User: A glutamine on a helix sits amid the site where a nanobody (VHH) is modelled against the terminase small subunit from Morganellaceae.

The target sequence is: MIMTIKRPRKPPARKPTPLNAQMERFCQEYLKAPDNQTDAAIAAGYAPGSACKRASVLMADPRIQERIAQLMQQRNKRTKMSADSG

The starting nanobody is: QVQLVETGGGLVQAGGSLRLSCAASGNTFNIINRGWYRQAPGKQRELVAAINSGGNIVYADSVQGRFTISRDNAKNAVYLQMNSLTPEDTAVYFCNALKRSRGRPPSIYPYWGQGTQVTVSS

Computed backbone of the complex, before any changes:
């Protein structure tokens, strides 16, 4: 019998819940067209009839804010590196 | 840089009311979202209420009907009126502002205040 020596410990309750795949897709779609968050929600698979409200809720989520900020910074750094490589 | 300062927290008995204020200063152009969040011990930070630049408001289900977010654009301030408070509302309340740069490519920048303690006793 393989004894499980690893004791899975739940993280402290204050640890942020990770983004699910649909939320991650929203962040990626928002990056493409930041002026239309409703379209980003539709593209991420949220129901079109409630996408405006869903997008407003998502943009108020701190995890979403931080993920979008991170993705934009990563893209901006890559764009600068491409411009400087000439 | 945006600086956010929360005021109005404190100790209040159950059934009471408090009004939180959040003043923004610094480069406050292009703020696209303002909100109130709270974090109780051992819990993750959760949305309480948010208002975007177009005036659209969202509330957490647990505060709908009891709390009201409002803003004063001339003072660069947002407010949270909290009525019918219960011990479950006890938390540190944080103000947030989401700024989007107008550059190409654009960036977003979340800014947070230091938080204000709200304690509701029974």
């Amino acid at each position: 019998m393989i004894m499980t020596i690893k004791r899975p410990r739940k993280p402290p309750a204050r640890k942020p819940t990770p983004l699910n795949a649909q939320m991650e897709r929203f962040c990626q779609e928002y990056l493409k067209a930041p002026d239309n968050q409703t379209d980003a929600a539709i593209a991420a698979g949220y129901a079109p009839g409630s996408a405006c409200k869903r997008a407003s809720v998502l943009m108020a989520d701190p995890r979403i804010q931080e993920r979008i900020a991170q993705l934009m910074q990563q893209r901006n750094k890559r764009t600068k590196m491409s411009a400087d490589s000439g | 840089q945006v600086q956010l300062v929360e005021t109005g927290g404190g100790l209040v008995q159950a059934g009471g009311s408090l009004r939180l204020s959040c003043a923004a200063s610094g480069n406050t152009f292009n703020i696209i979202n303002r909100g109130w969040y709270r974090q109780a011990p051992g819990k993750q930070r959760e949305l309480v209420a948010a208002i975007n630049s177009g005036g659209n408001i969202v509330y957490a289900d647990s505060v709908q009907g009891r709390f009201t977010i409002s803003r004063d654009n001339a003072k660069n301030a947002v407010y949270l009126q909290m009525n019918s408070l219960t011990p479950e509302d006890t938390a540190v309340y944080f103000c947030n502002a989401l700024k989007r740069s107008r550059g190409r490519p654009p960036s977003i920048y979340p800014y947070w205040g230091q938080g204000t303690q709200v304690t509701v006793s029974s």

How do they meet?

Model: Every structure and outcome here is predicted by computation, and none is measured. That glutamine, target Q65, hydrogen-bonds with binder N96 and lies against L98 and I108, all in the CDR3 loop. Binder I108 also covers target I68, A69 and M72, while the nanobody's framework rests on target A60 and P62. This design is the first reference, the best so far, on which changes are made.

User: What does the first round give, with V58->Y in CDR2 and L98->M in CDR3?

Model: The pair is predicted to diminish binding sharply. In the reference, V58 rests on target S56 and V57, and L98 on Q65. The variant has no reliable placement, so neither change can be singled out.

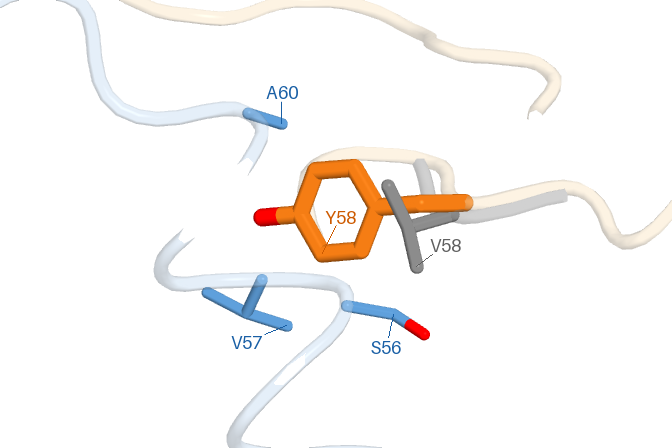
V58->Y overlaid on the reference pose near target S56, V57 and A60, with the old side chain gray, the new orange and target residues blue. The close-ups each come from a single predicted structure, whose polar contacts are dashed; the description keeps to bonds found in a majority of the models.

User: And P106->Y with S107->E, both in CDR3?

Model: They are predicted to be very harmful. Binder P106 only grazes the target, while S107 hydrogen-bonds to target N76. A long, charged glutamate may fit poorly there, but the variant's contacts are uncertain.

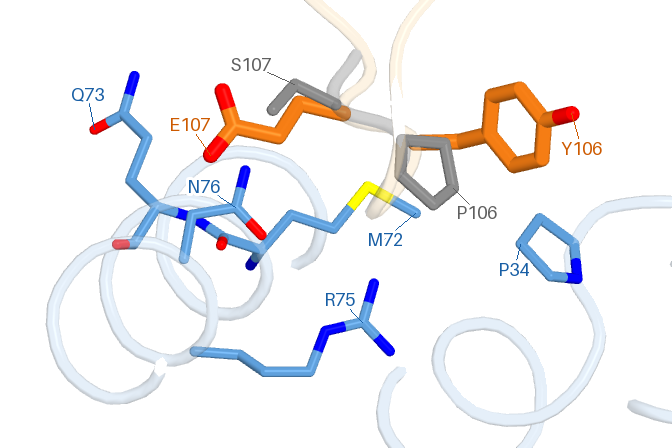
P106->Y and S107->E overlaid on the reference pose near target P34, R75 and N76.

User: What about N52->F in CDR2?

Model: This is predicted to boost binding, and it becomes the reference. The asparagine hardly reaches target S56, whereas phenylalanine lies against both S56 and M59. An aromatic ring probably suits the nonpolar methionine better than a short amide does.

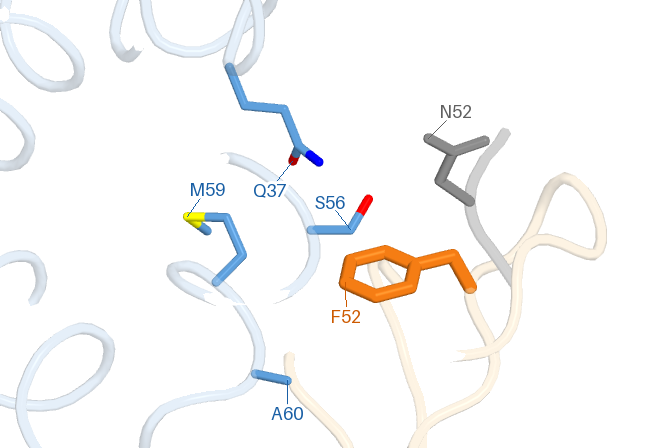
N52->F beside target S56 and M59.

User: How do I108->L and Y109->G in CDR3 fare?

Model: Binding is predicted to diminish greatly. Binder I108 sits on target I68, A69 and M72, Y109 has no lasting contact, and the variant cannot be placed with confidence. Glycine might loosen the loop, though this round cannot separate the changes.

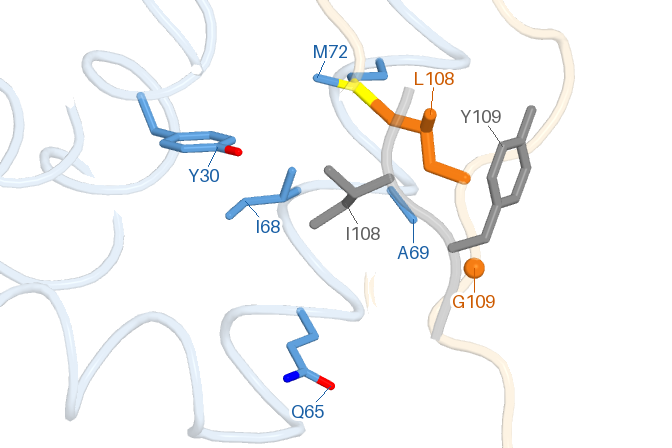
I108->L and Y109->G with target I68, A69 and M72.

User: Suppose P106->R comes with S107->L?

Model: That is predicted to be strongly harmful. The reference hydrogen-bonds to target R75 through the backbone at P106, and to N76 through S107. Leucine lacks serine's hydroxyl and adds bulk, a possible cause, but no dependable pose emerges to confirm it.

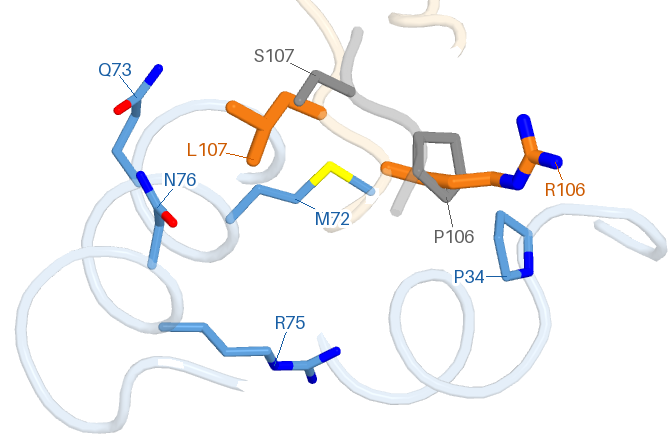
P106->R and S107->L near target P34, R75 and N76.

User: What does R34->Y in CDR1 do?

Model: It is predicted to be harmless, with no gain, so the reference stays. Neither side chain holds a steady contact with the target. Elsewhere, framework Q44 loses its hydrogen bond to target T17, apparently at little cost.

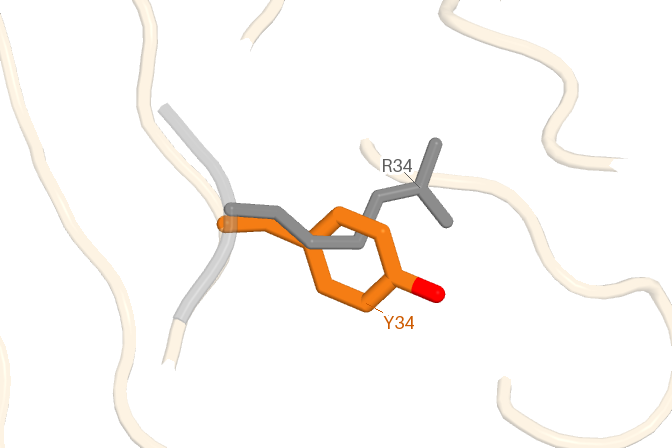
R34->Y, with no target residue close enough to draw.

User: And F52->N together with N96->L?

Model: These are predicted to diminish binding severely, leaving no trustworthy pose. They remove the ring on target S56 and M59 and the amide that bonds to Q65. The starting design docks with N52, which points to L96 as the added problem.

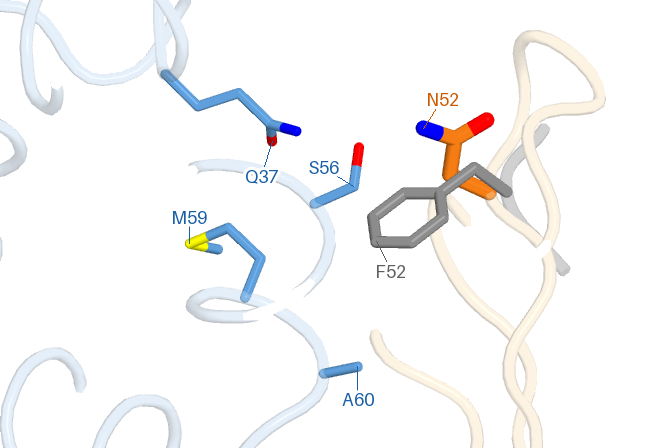
F52->N overlaid on the reference pose near target S56 and M59.

User: What comes of V58->T with S107->R?

Model: The combination is predicted to be very harmful. Threonine adds polarity where valine meets target S56 and V57, and arginine is far longer than the serine bonded to N76. With the docking unresolved, either could be responsible.

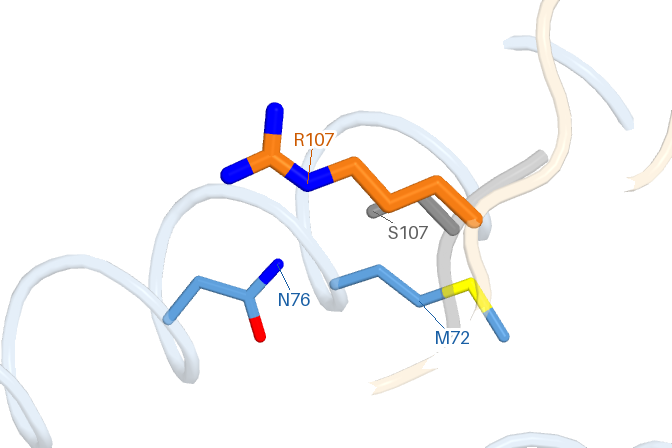
S107->R overlaid on the reference pose near target M72 and N76.

User: How about N96->T alone?

Model: It is predicted to diminish binding drastically. Asparagine hydrogen-bonds to target Q65, and with threonine the nanobody finds no convincing position. Polarity alone seems insufficient, and the amide's reach and geometry probably matter.

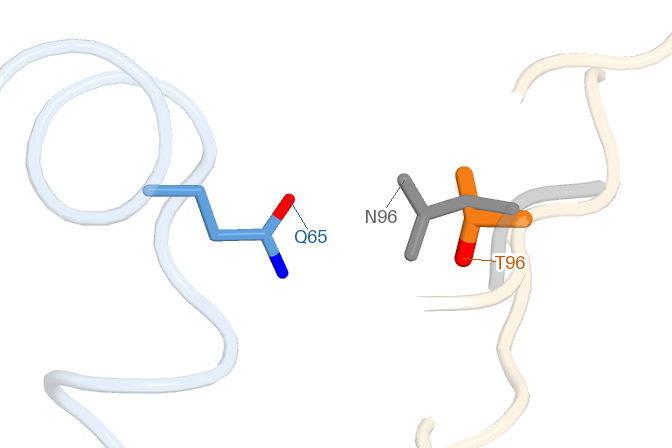
N96->T overlaid on the reference pose beside target Q65.

User: What happens with N33->Q in CDR1 and R100->A in CDR3?

Model: This round is predicted to be highly harmful. Binder N33 only brushes target M59 and Q65, while Q33 touches A60 and bonds to Q65, as framework Y37 now does too. But alanine gives up R100's hydrogen bonds to target Y30 and the P34 backbone, and binder Q44 releases T17. Emptying position 100 may outweigh the gains.

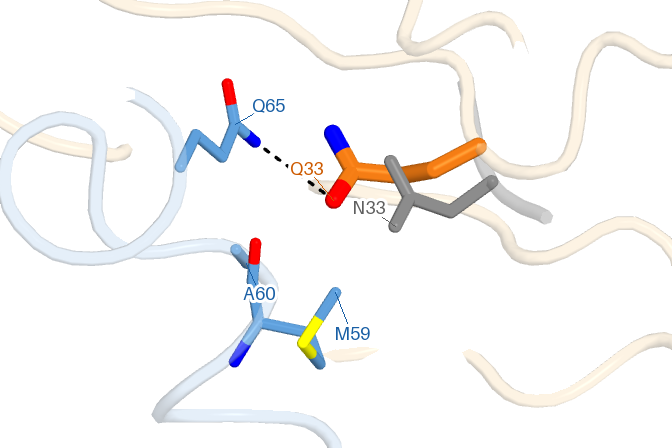
N33->Q beside target M59, A60 and Q65.

User: And N33->L with P106->R?

Model: Together they are predicted to be helpful, and both enter the reference. L33 makes nonpolar contact with target M59. R106 keeps the backbone bond to target R75, adds one to N76, leans on P34 and forms a salt bridge with the negatively charged D35, although binder P105 leaves R75. Either change could supply the gain, and the earlier setback with R106 now looks more attributable to S107->L.

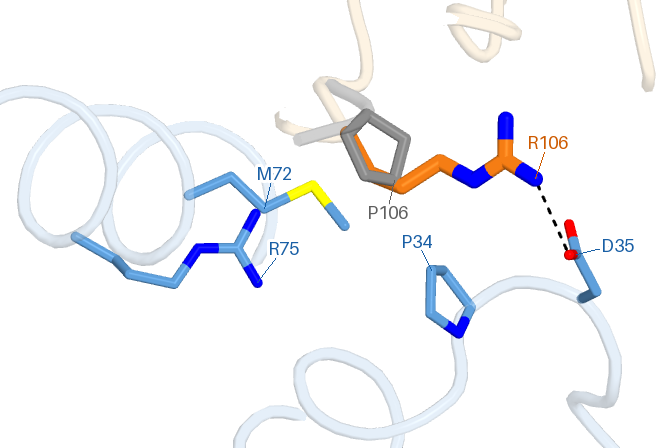
P106->R with target P34, D35 and R75.

User: What follows from R100->L with I108->L?

Model: They are predicted to boost binding, and both are carried forward. L100 surrenders arginine's hydrogen bonds and its salt bridge to target D35 but stays against P34. L108 retains target Q65, I68 and A69 while losing M72, and binder L33 gains A60. The contacts don't clearly explain the improvement, though comparison with alanine suggests that covering P34 matters more than charge at position 100.

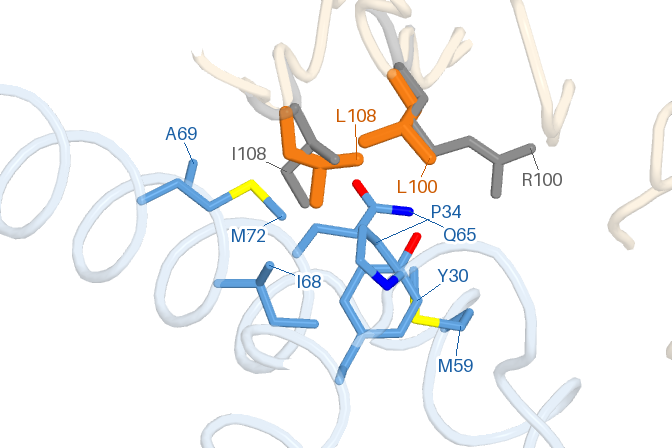
R100->L and I108->L with target P34, Q65, I68 and A69.

User: How does L108->P turn out?

Model: Proline is predicted to be very harmful. It keeps target I68 but trades Q65 and A69 for Y30, L31, P34 and M72. Meanwhile binder P105, R106 and S107 all lose their hold on target N76, suggesting that proline's constrained backbone reshapes the loop.

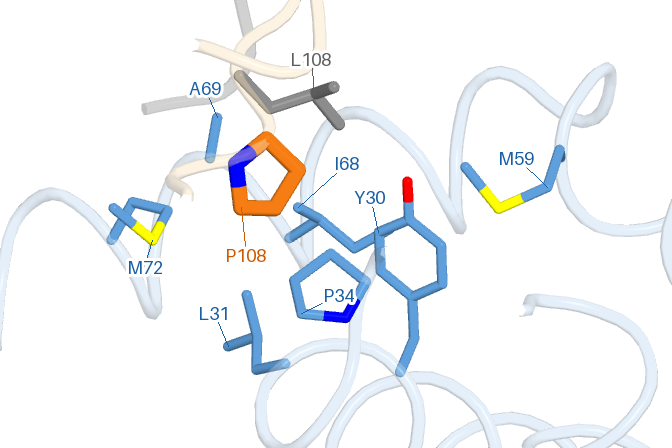
L108->P among target Y30, L31, P34, I68 and M72.

User: What about N96->Y?

Model: Predicted binding diminishes steeply, and no clear pose remains. A bulky ring replaces the amide bonded to target Q65. As with leucine and threonine, the likely trouble is a mismatch with a closely fitted polar contact.

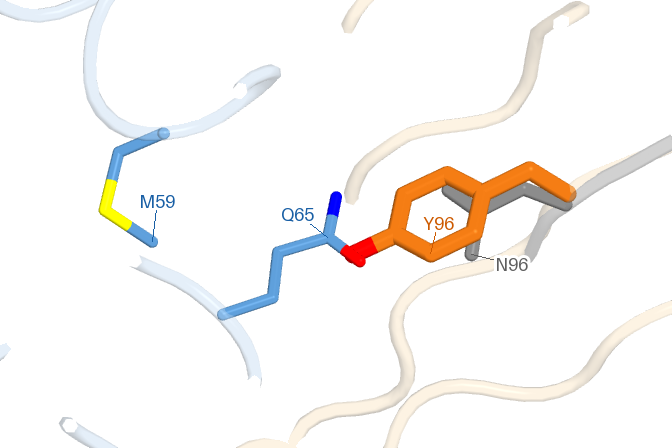
N96->Y overlaid on the reference pose near target M59 and Q65.

User: And P105->N in CDR3?

Model: Predicted binding is essentially unchanged, and the reference keeps proline. Either residue rests against target N76, and a new contact between binder P110 and target Q65 brings no evident benefit.

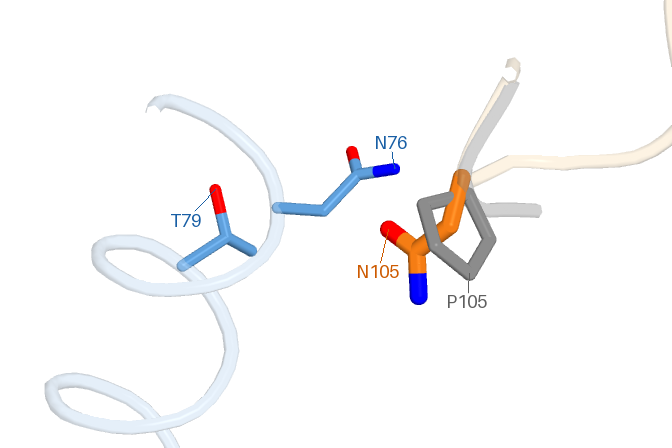
P105->N near target N76 and T79.

User: What does L98->Y give?

Model: It is predicted to diminish binding greatly. Leucine lies against target Q65, whereas the tyrosine variant has no settled placement. The larger, rigid ring may crowd this part of the interface.

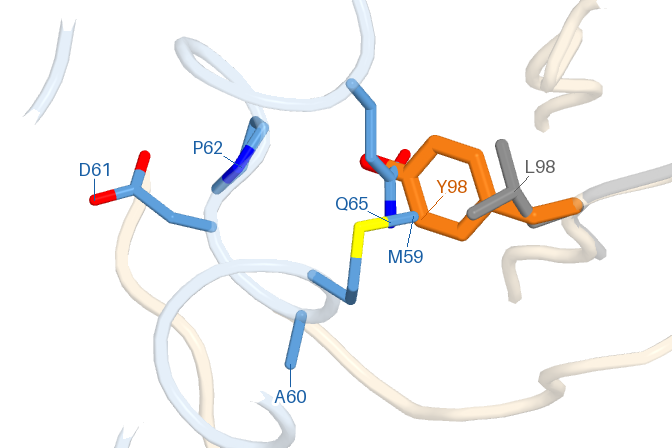
L98->Y overlaid on the reference pose near target M59, P62 and Q65.

User: How do S107->T and L108->F compare with the reference?

Model: They are predicted to be harmless but no better, so neither is kept. Threonine loses serine's hydrogen bond to target N76. Phenylalanine keeps leucine's contacts and adds target Y30, M59 and M72, while binder P110 reaches Q65. The broader packing may offset the lost bond.

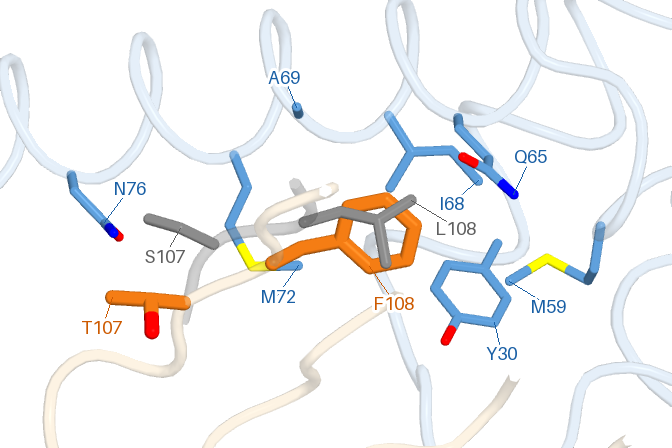
S107->T and L108->F with target Y30, M59, M72 and N76.

User: And L98->D with L108->W?

Model: That pair is predicted to be severely harmful. Both leucines touch target Q65, and L108 also meets I68 and A69. Burying aspartate's charge or fitting tryptophan's bulk could be costly, but without a credible pose the cause stays open.

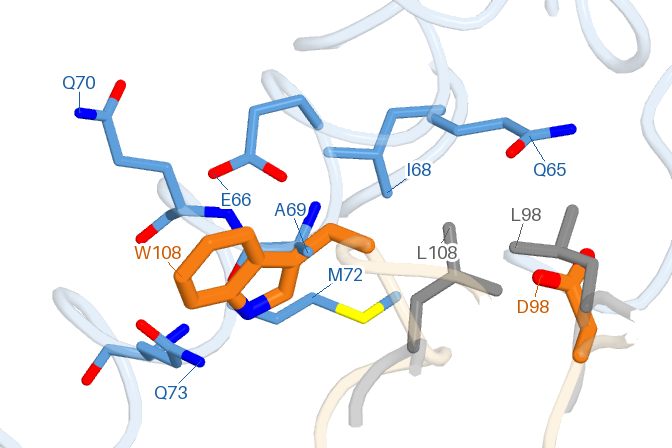
L98->D and L108->W overlaid on the reference pose near target Q65, I68 and A69.

User: Which design comes out best overall?

Model: The one carrying N33->L, N52->F, R100->L, P106->R and I108->L. Together these are predicted to boost binding greatly over the start, with a confidently modelled interface.

Its sequence is: QVQLVETGGGLVQAGGSLRLSCAASGNTFNIILRGWYRQAPGKQRELVAAIFSGGNIVYADSVQGRFTISRDNAKNAVYLQMNSLTPEDTAVYFCNALKLSRGRPRSLYPYWGQGTQVTVSS

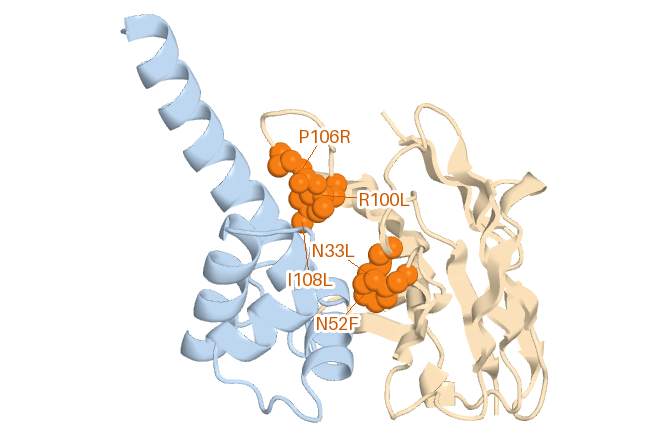
The whole final complex, with the target pale blue, the binder pale orange and side chains that differ from the start as orange spheres.

User: So what does this target want from a binder?

Model: The predictions favor a close fit around target Q65, with asparagine at binder position 96 for the hydrogen bond and leucine at 98 alongside. Nearby they favor nonpolar packing: phenylalanine at 52 on target S56 and M59, leucine at 33 on A60, and leucine at 108 on I68 and A69. Binder V58 covers target V57, and framework Y37, L47 and W112 cover the A60 and P62 patch, though those three are never varied.

Toward target P34, D35 and N76, they favor leucine at binder position 100 for packing, arginine at 106 for the salt bridge, and a small hydroxyl side chain at 107. The preferences at 33, 58, 100, 106 and 107 rest on paired changes and are less certain. Positions 34 and 105 each tolerate the substitution tried.

The predictions argue against replacing N96, or placing tyrosine at 98 or proline at 108. More tentatively, they disfavor large side chains at 107, alanine at 100 and glycine at 109.